The target is a glutaredoxin domain-containing protein from Flavobacteriaceae, with the sequence: MKLTVKTIILNTFFSLIFLFNTSVIEDQNQFKNNNIQDVIIVYGSDTCHYCLDTKTFLNKNNIKYTYYDIDENEKALNEMLNKLREKKISVSDLKIPVIDKNGNIFTNNIKFEDFLNKIKE

The binder is a nanobody, with the starting sequence: QVQLVESGGGLVQAGGSLRLSCAASGRGSIIIAMAWFRRAPGKEREFVAAIIFLNDSTYYTDSVKGRFTISRDHAKNTVSLQMNSLRPEDTAVYYCAADFIRKSDNDDPISWGQGTRVTVSA

Predicted complex (target, then binder):
């Protein structure tokens, strides 16, 4: 048990080195996050006023996105429904548009202004 | 506008079988699930069975598990309910329902059929 005092001193010294390295790692992670461009997919319909308003909002804010019309594109419809199922999001009473932001899937099931802000976050 | 037409109801003795069908017609809405509900005399409508169109997953209320089977025709928007080992407690008006994707707050998300009567005698 006499080695315990030396082990404590060594761990204290490594903890100080770790604190400096943690700051550098944190800054590097912040820089990477700032450089990562969002991947946004909008599943909607041209006969859906919320879908058209979402496109207008994203365009006005210079947000890049991919848009799929699920009325005209069965593959996109099935892709949307599969993503919802994988995330265990109920499709009962589903209202479009549906957003996939960097793999985070959410639906138009809150106040529309809050929904739009969630896309921007 | 989705229209639902049920068929296959009737009178049957306990232990017998019936097959209900529901055909969905109409345009402009994407149907994502269909279900059967029932209303016994003097009671509220209750869920019976559902099928999800994406993957054919099925769901049943506990009192019908192992006796009833919901299925769909993949070529048509048609569902069936095979009802076996019928009991007097299954006596009800059976309603077909379709759940579809909403495009606005004003859309009714669920369409209902007119109902078909099932009577199971002791």
């Amino acid at each position: 048990m006499k080695l315990t005092v030396k082990t404590i001193i060594l761990n204290t010294f490594f903890s100080l080195i770790f604190l400096f390295n943690t700051s550098v790692i944190e800054d590097q992670n912040q820089f990477k996050n700032n450089n990562i461009q969002d991947v946004i997919i909008v599943y909607g319909s041209d006969t859906c006023h919320y879908c058209l308003d979402t496109k207008t909002f994203l365009n006005k804010n210079n947000i890049k996105y991919t848009y799929y019309d699920i009325d005209e594109n069965e593959k996109a419809l099935n892709e949307m429904l599969n993503k919802l199922r994988e995330k265990k999001i109920s499709v009962s009473d589903l209202k479009i548009p549906v957003i996939d932001k960097n793999g985070n899937i959410f639906t138009n099931n809150i106040k529309f202004e809050d929904f739009l802000n969630k896309i921007k976050e | 506008q989705v229209q639902l037409v049920e068929s296959g109801g009737g009178l049957v003795q306990a232990g017998g079988s019936l097959r209900l069908s529901c055909a969905a017609s109409g345009r402009g809405s994407i149907i994502i699930a269909m279900a059967w509900f029932r209303r016994a005399p003097g009671k509220e409508r209750e869920f019976v069975a559902a099928i999800i169109f994406l993957n054919d997953s099925t769901y049943y209320t506990d009192s019908v598990k192992g006796r009833f089977t919901i299925s769909r025709d993949h070529a048509k928007n048609t569902v069936s309910l095979q009802m076996n080992s019928l009991r007097p407690e299954d006596t009800a008006v059976y309603y077909c329902a379709a759940d579809f994707i909403r495009k606005s707050d004003n859309d009714d998300p669920i369409s209902w059929g007119q109902g078909t009567r099932v009577t199971v005698s002791a």

The site combines helical surface with several loops. Target residues L77, N78, L81 and N82 lie in a helix, where they meet the nanobody's I30 (CDR1) and L54 (CDR2). The nanobody's CDR3 runs along the target loop from D93 to I96, in which charged and aliphatic side chains alternate, and also reaches target T47, C48, Y50 and D71. Residues are numbered sequentially along each chain, not by an antibody scheme.

All structures and changes in binding are computed predictions, not laboratory measurements. Each design is made from the current lead and compared with it, beginning with the starting nanobody.

With I30V/I32L/D105N, predicted affinity falls, and the starting nanobody remains the lead. The shorter V30 keeps target L77 but no longer reaches I70 or D71, while residue 32 trades target V91 for L81. N105 can hydrogen-bond to target Y50 and K95, but a neutral amide cannot reproduce the aspartate's salt bridge to K95. Lost packing and lost charge pairing may both contribute.

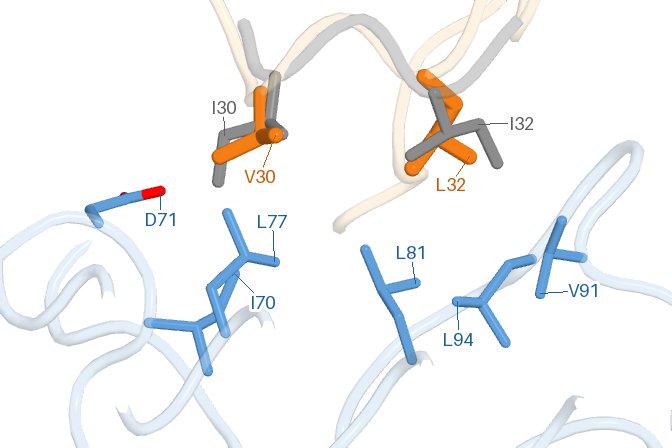
I30V and I32L near target I70, D71, L77, L81 and V91, with old side chains in gray, new ones in orange and target residues in blue. Only one of the repeated predictions is pictured each time, with dashes for its possible hydrogen bonds; the text goes by what most predictions agree on, which may be fewer bonds.

N55D/S104D improves predicted binding and becomes the current lead. In CDR2, N55 only grazes target R85, whereas the similarly sized D55 forms a salt bridge with it. In CDR3, S104 lies at the fringe of target H49 and K95, whereas D104 rests against H49 and hydrogen-bonds to it. The pose also shifts. Each carboxylate turns a marginal contact into a defined polar interaction, so either or both could account for the gain.

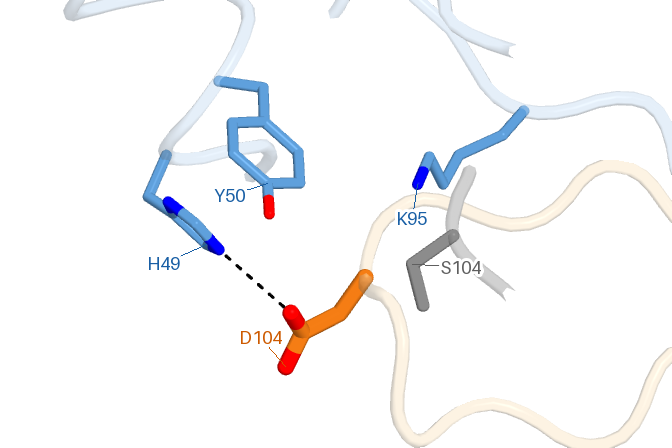
S104D beside target H49, Y50 and K95, with the old binder laid onto the new pose.

The pair A33V/D105F is predicted to destabilize the complex and is not kept. CDR1 residue 33 touches target F13 in either form. F105 lies against target Y50, K95 and N108, but gives up the hydrogen bond to Y50 and the salt bridge to K95. The nanobody moves, gaining some neighboring contacts and losing others. The added nonpolar surface seems a poor exchange for the polar bonds, although a cost from V33 cannot be excluded.

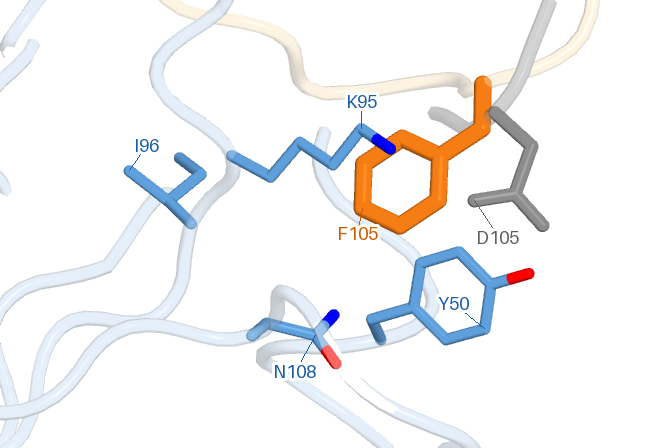
D105F among target Y50, K95, I96 and N108.

Predicted binding is reduced by F100Y/D104L, two mutations in CDR3, and the lead stands. Residue 100 is barely in reach of target L94 with or without the hydroxyl. The clearer change is at 104, where leucine cannot hydrogen-bond and only brushes target H49 and K95. This fits a useful role for the bond between D104 and target H49.

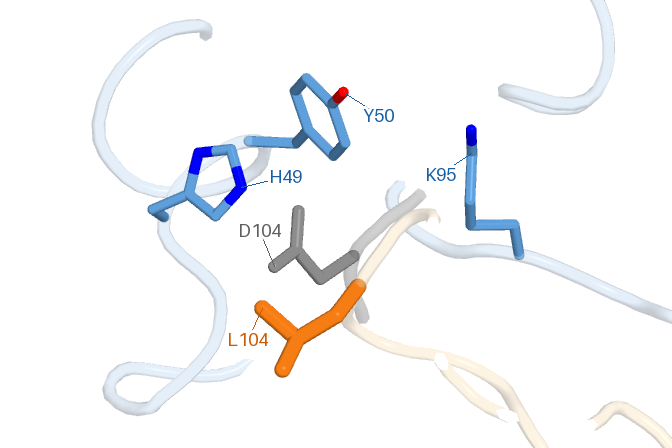
D104L with target H49, Y50 and K95.

L54F/K103Y is predicted to impair binding and is set aside. L54 fits against N78, L81 and N82 of the target helix; the bulkier F54 touches L81 and R85 instead. K103 uses its hydrocarbon stem to contact target C48 and I96 and its amino group to bond with S45, T47 and D71. Y103 retains the packing and hydrogen-bonds to D71, but loses the salt bridge and the other hydrogen bonds. CDR1 also loses some packing, so the cost may be spread over several loops.

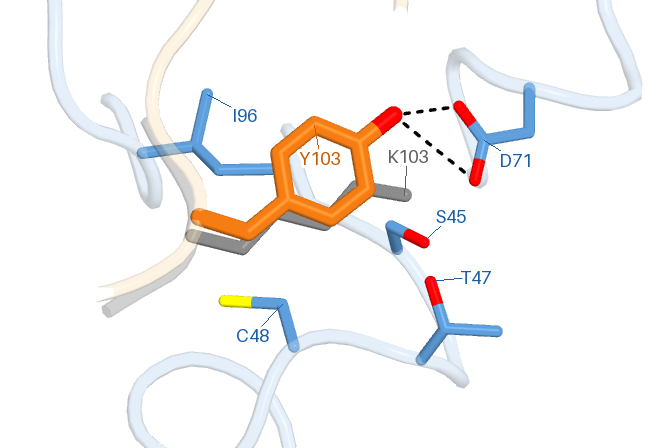
K103Y among target S45, T47, C48, D71 and I96.

The single mutation R102G makes predicted affinity fall sharply and is discarded. Residue 102 pairs its backbone with that of target L94 and I96, and glycine preserves these hydrogen bonds. What disappears is the arginine's salt bridge to target D93 and its packing against D93 and K95. The pose shifts, and the nanobody's D105 loses its own salt bridge. Backbone pairing alone appears insufficient, and glycine's flexibility may add to the penalty.

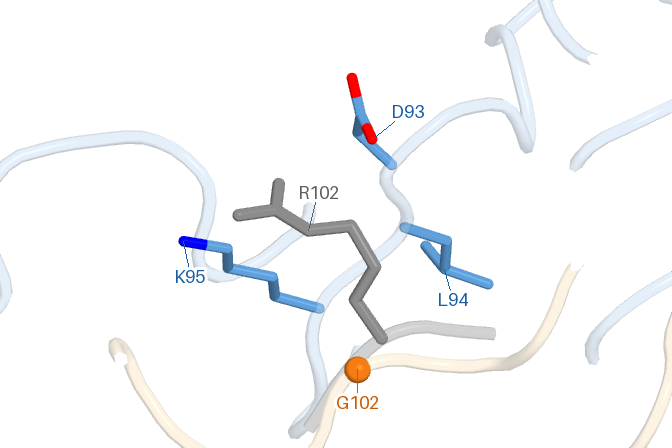
R102G beside target D93, L94 and K95.

With Y59A/A97S/D108E, predicted affinity rises, and all three mutations pass into the current lead. Truncating Y59 in CDR2 removes a glancing contact with target L16. CDR3 residues 97 and 108 make no persistent contact with the target before or after. The contacts do not explain this gain, and it cannot be assigned to any one mutation.

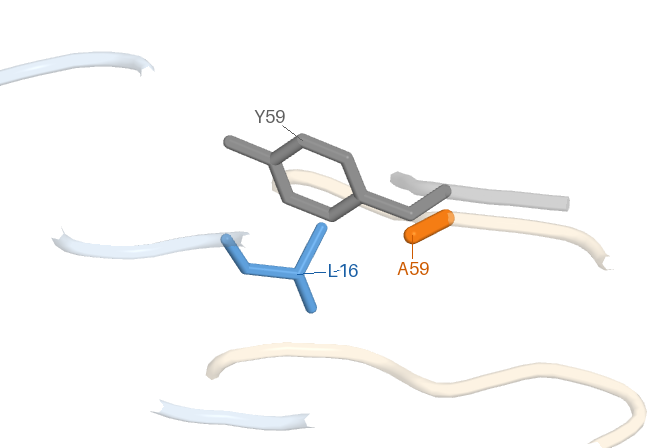
Y59A near target L16.

R102S is predicted to destabilize the complex greatly, so the arginine stays. Serine keeps the backbone hydrogen bonds to target L94 and I96 and still touches K95, but has no charge to offer D93. Because serine is less flexible than glycine and is also costly, loss of the long, cationic side chain is the simplest explanation for both results.

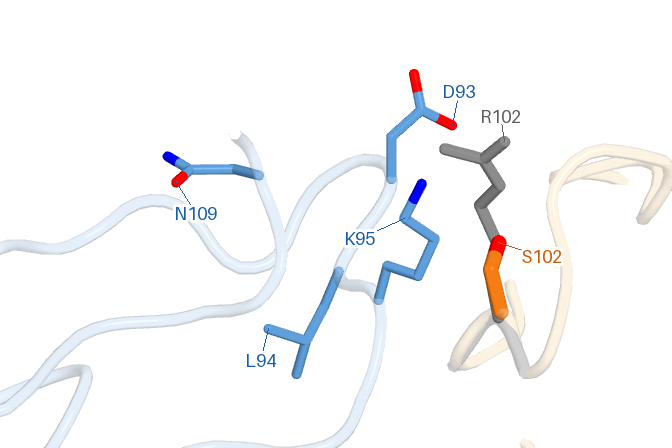
R102S with target D93, L94, K95 and N109.

The CDR2 design D55F/S57T reduces predicted binding and is not carried forward. Neither serine nor threonine at 57 engages the target steadily. F55 gives up the salt bridge to target R85 and gains only a faint contact with N82. The lost ion pair is the likely cause, in keeping with the earlier gain when D55 was introduced.

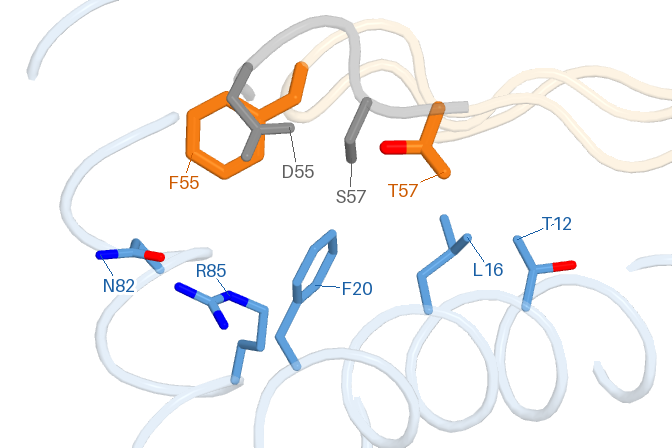
D55F and S57T with target T12, L16, F20, N82 and R85.

For L54G/K103F, predicted affinity falls steeply, and the lead is retained. Without a side chain, residue 54 scarcely reaches the target helix. F103 sits against target S45, C48, D71 and I96, but makes none of lysine's hydrogen bonds or its salt bridge, and the pose shifts. The penalty exceeds that of L54F/K103Y, plausibly because that design preserves some helix packing and a polar link to D71.

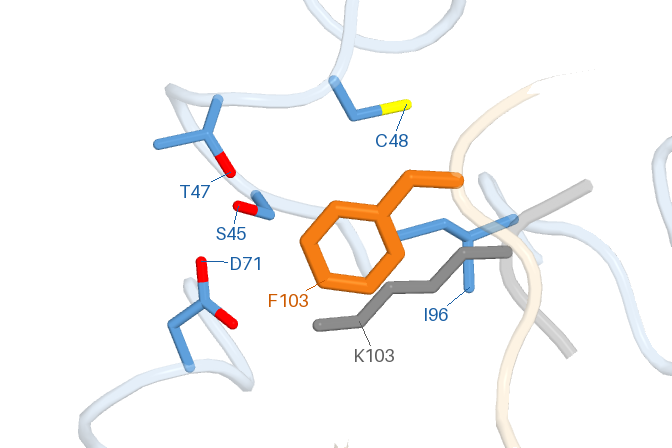
K103F among target S45, T47, C48, D71 and I96.

R102N/D105M/P109D is predicted to impair binding severely and is rejected. N102 keeps the backbone pairing, but its link to target D93 becomes a hydrogen bond in place of a salt bridge. M105 contacts target Y50, K95 and N108 without aspartate's polar bonds, and D109 loses proline's packing against D93. New contacts with target V5, T12 and L16 elsewhere apparently cannot offset these combined losses in CDR3.

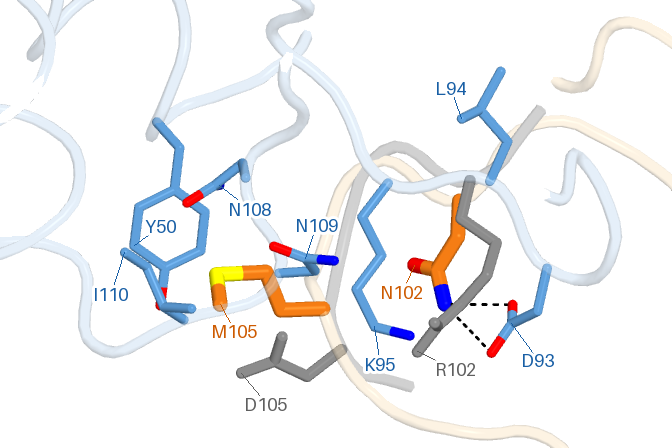
R102N and D105M near target Y50, D93, L94, K95 and N108.

L54Y/D105K greatly reduces predicted binding, leaving the lead as it is. No reliable arrangement of the complex emerges, so the new contacts cannot be described. In the lead, L54 rests on the target helix and D105 pairs with target K95. A lysine at 105 would put like charges together, a plausible but unconfirmed source of the loss.

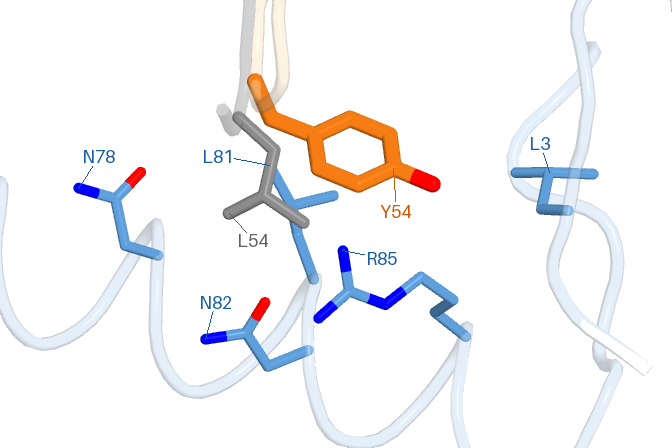
L54Y with target N78, L81, N82 and R85.

Predicted affinity falls with A33S/L54F, and neither mutation is kept. S33 makes a marginal contact with target I9, where alanine has no steady partner in this lead. F54 again exchanges target N78 and N82 for R85, and the nanobody's I32 again loses target L81. The recurrence suggests that a flat ring fits this helical surface less well than branched leucine and disturbs the neighboring CDR1 contact.

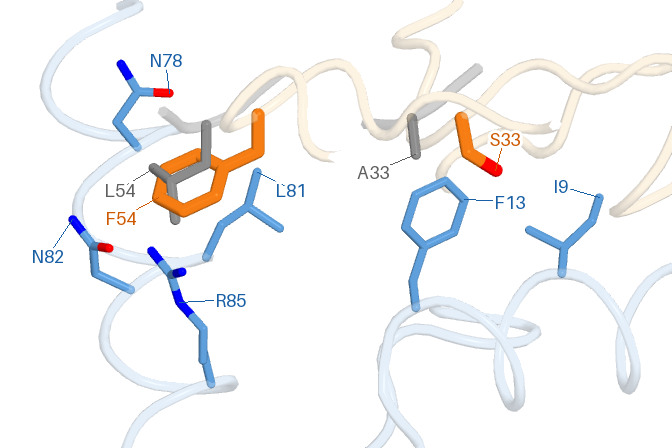
L54F and A33S with target I9, F13, N78, L81, N82 and R85.

On its own, P109E is predicted to destabilize the complex strongly, and the proline is retained. P109 lies against target D93, whereas glutamate finds no lasting partner. The effect spreads as the pose shifts: I32 loses target L81, and L54 loses target N78 and N82. Proline may hold CDR3 in a suitable shape, or an acidic replacement may be repelled by D93. Both replacements tried here are acidic, so the two explanations cannot be separated.

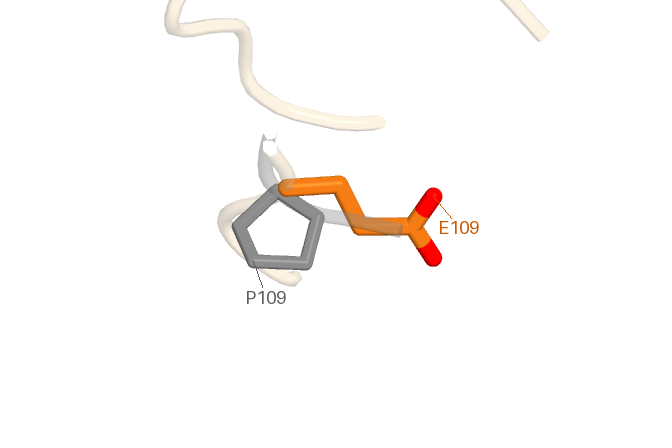
P109E, with the old binder laid onto the new pose.

With D105F/I110F, predicted binding is reduced and the lead holds. The nanobody's I110 only skims target K6, while F110 in the shifted pose contacts T7, L10, N11 and F14. Other nanobody residues also gain packing on target L10 and F14. F105, however, once more forfeits the bonds to target Y50 and K95. Broader hydrophobic contact does not necessarily compensate for a well-matched polar group.

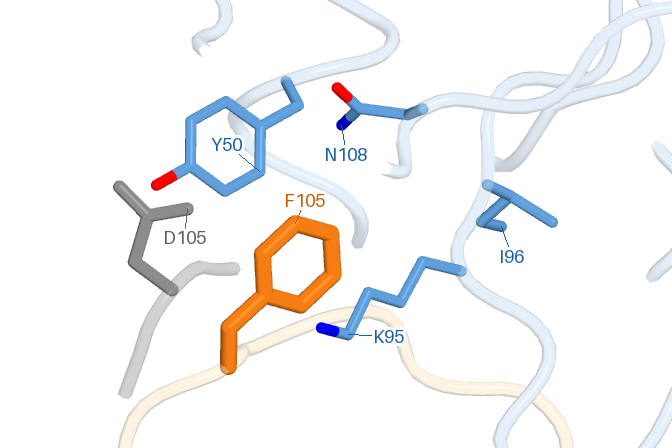
D105F beside target Y50, K95, I96 and N108.

L54Y/D55N/D99A is predicted to impair binding and is dropped. Y54 keeps target N78 and L81 but loses N82, and neutral N55 no longer engages R85. In CDR3, residue 99 moves from target I9 to F13 and F14 as the pose shifts, and I32 in CDR1 loses target L81. The design repeats two features of earlier losses, a ring at 54 and no charge at 55, without isolating either.

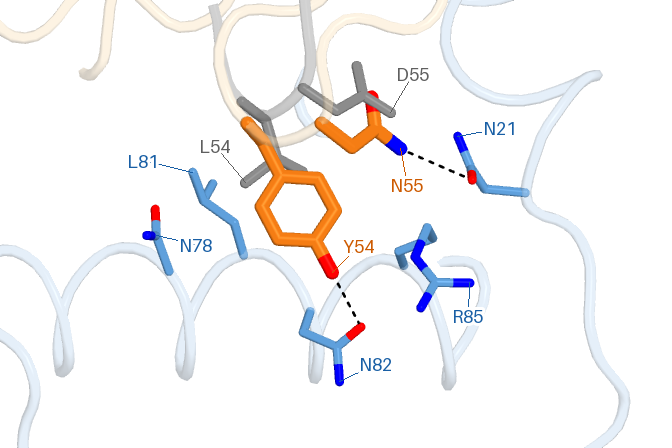
L54Y and D55N near target N78, L81, N82 and R85.

F100L is predicted to stabilize the complex and joins the current lead. Both phenylalanine and leucine make only slight contact with target L94, so the contacts offer no explanation. The smaller side chain might be better accommodated within CDR3, but that is conjecture.

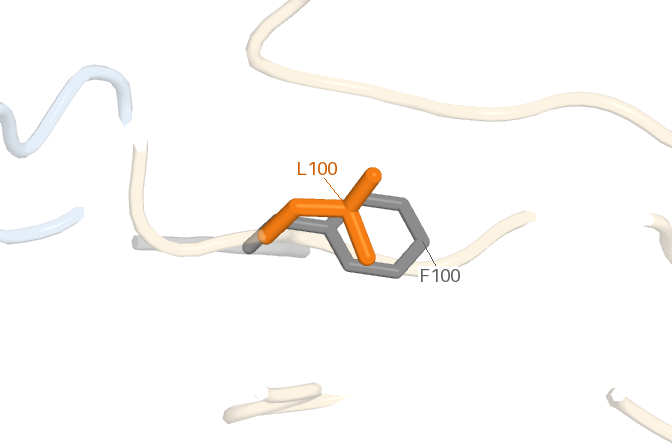
F100L in the nanobody, with no target residue close enough to be drawn.

I32L leaves predicted binding essentially unchanged, and the lead keeps isoleucine. Both isomers contact target L81 and V91. The pose shifts, and the nanobody's I52 and I110 lose their contacts with target F13 and K6, at no evident net cost. This tolerance suggests that the earlier loss with I30V/I32L/D105N owes more to the other two mutations, although the background differs.

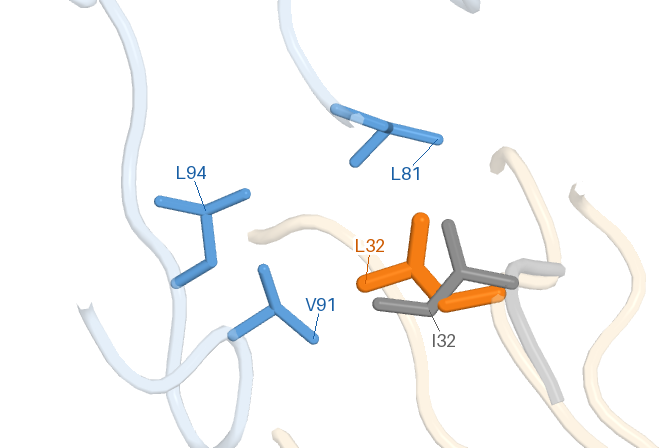
I32L beside target L81, V91 and L94.

The best design overall carries N55D/Y59A/A97S/F100L/S104D/D108E. Its predicted binding is far better than that of the starting nanobody, and its interface is modelled with confidence. Its sequence is: QVQLVESGGGLVQAGGSLRLSCAASGRGSIIIAMAWFRRAPGKEREFVAAIIFLDDSTAYTDSVKGRFTISRDHAKNTVSLQMNSLRPEDTAVYYCSADLIRKDDNDEPISWGQGTRVTVSA

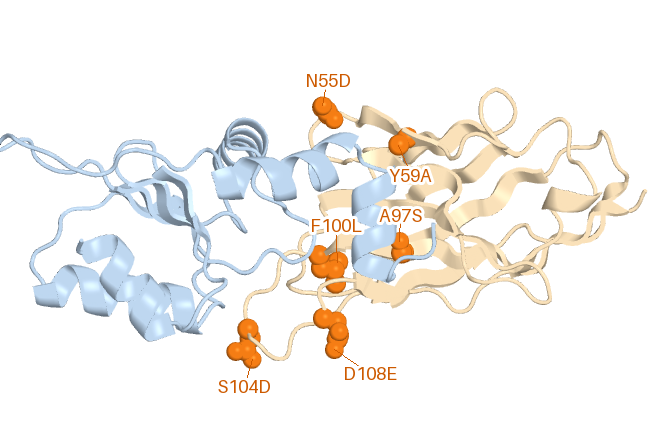
The whole final complex, with the target in pale blue, the nanobody in pale orange and the side chains that differ from the start as orange spheres.

Against this target, the predictions favor a CDR3 that pairs its backbone with target L94 and I96 and complements the surrounding charges. The firmest evidence, from single mutations, supports arginine at 102 opposite target D93, proline over glutamate at 109, and leucine over phenylalanine at 100. Combined mutations point to lysine at 103 for target D71 and T47, and to aspartates at 55, 104 and 105, facing target R85, H49 and the Y50 and K95 pair, respectively.

Around this polar network, the favored packing is largely aliphatic: I30 against target I70 and L77, isoleucine or leucine at 32 against L81 and V91, L54 on the helix, and I101 against L94 and I96. The nanobody's F37, F47, A50, I52, I110 and W112 also cover target residues between V5 and F13, though their contribution is not isolated. The predictions argue against shortening R102 or placing an acid at 109 and, less directly, against glycine or aromatic rings at 54. More generally, they disfavor trading a matched charge for hydrophobic bulk, even where the new side chain touches more of the target.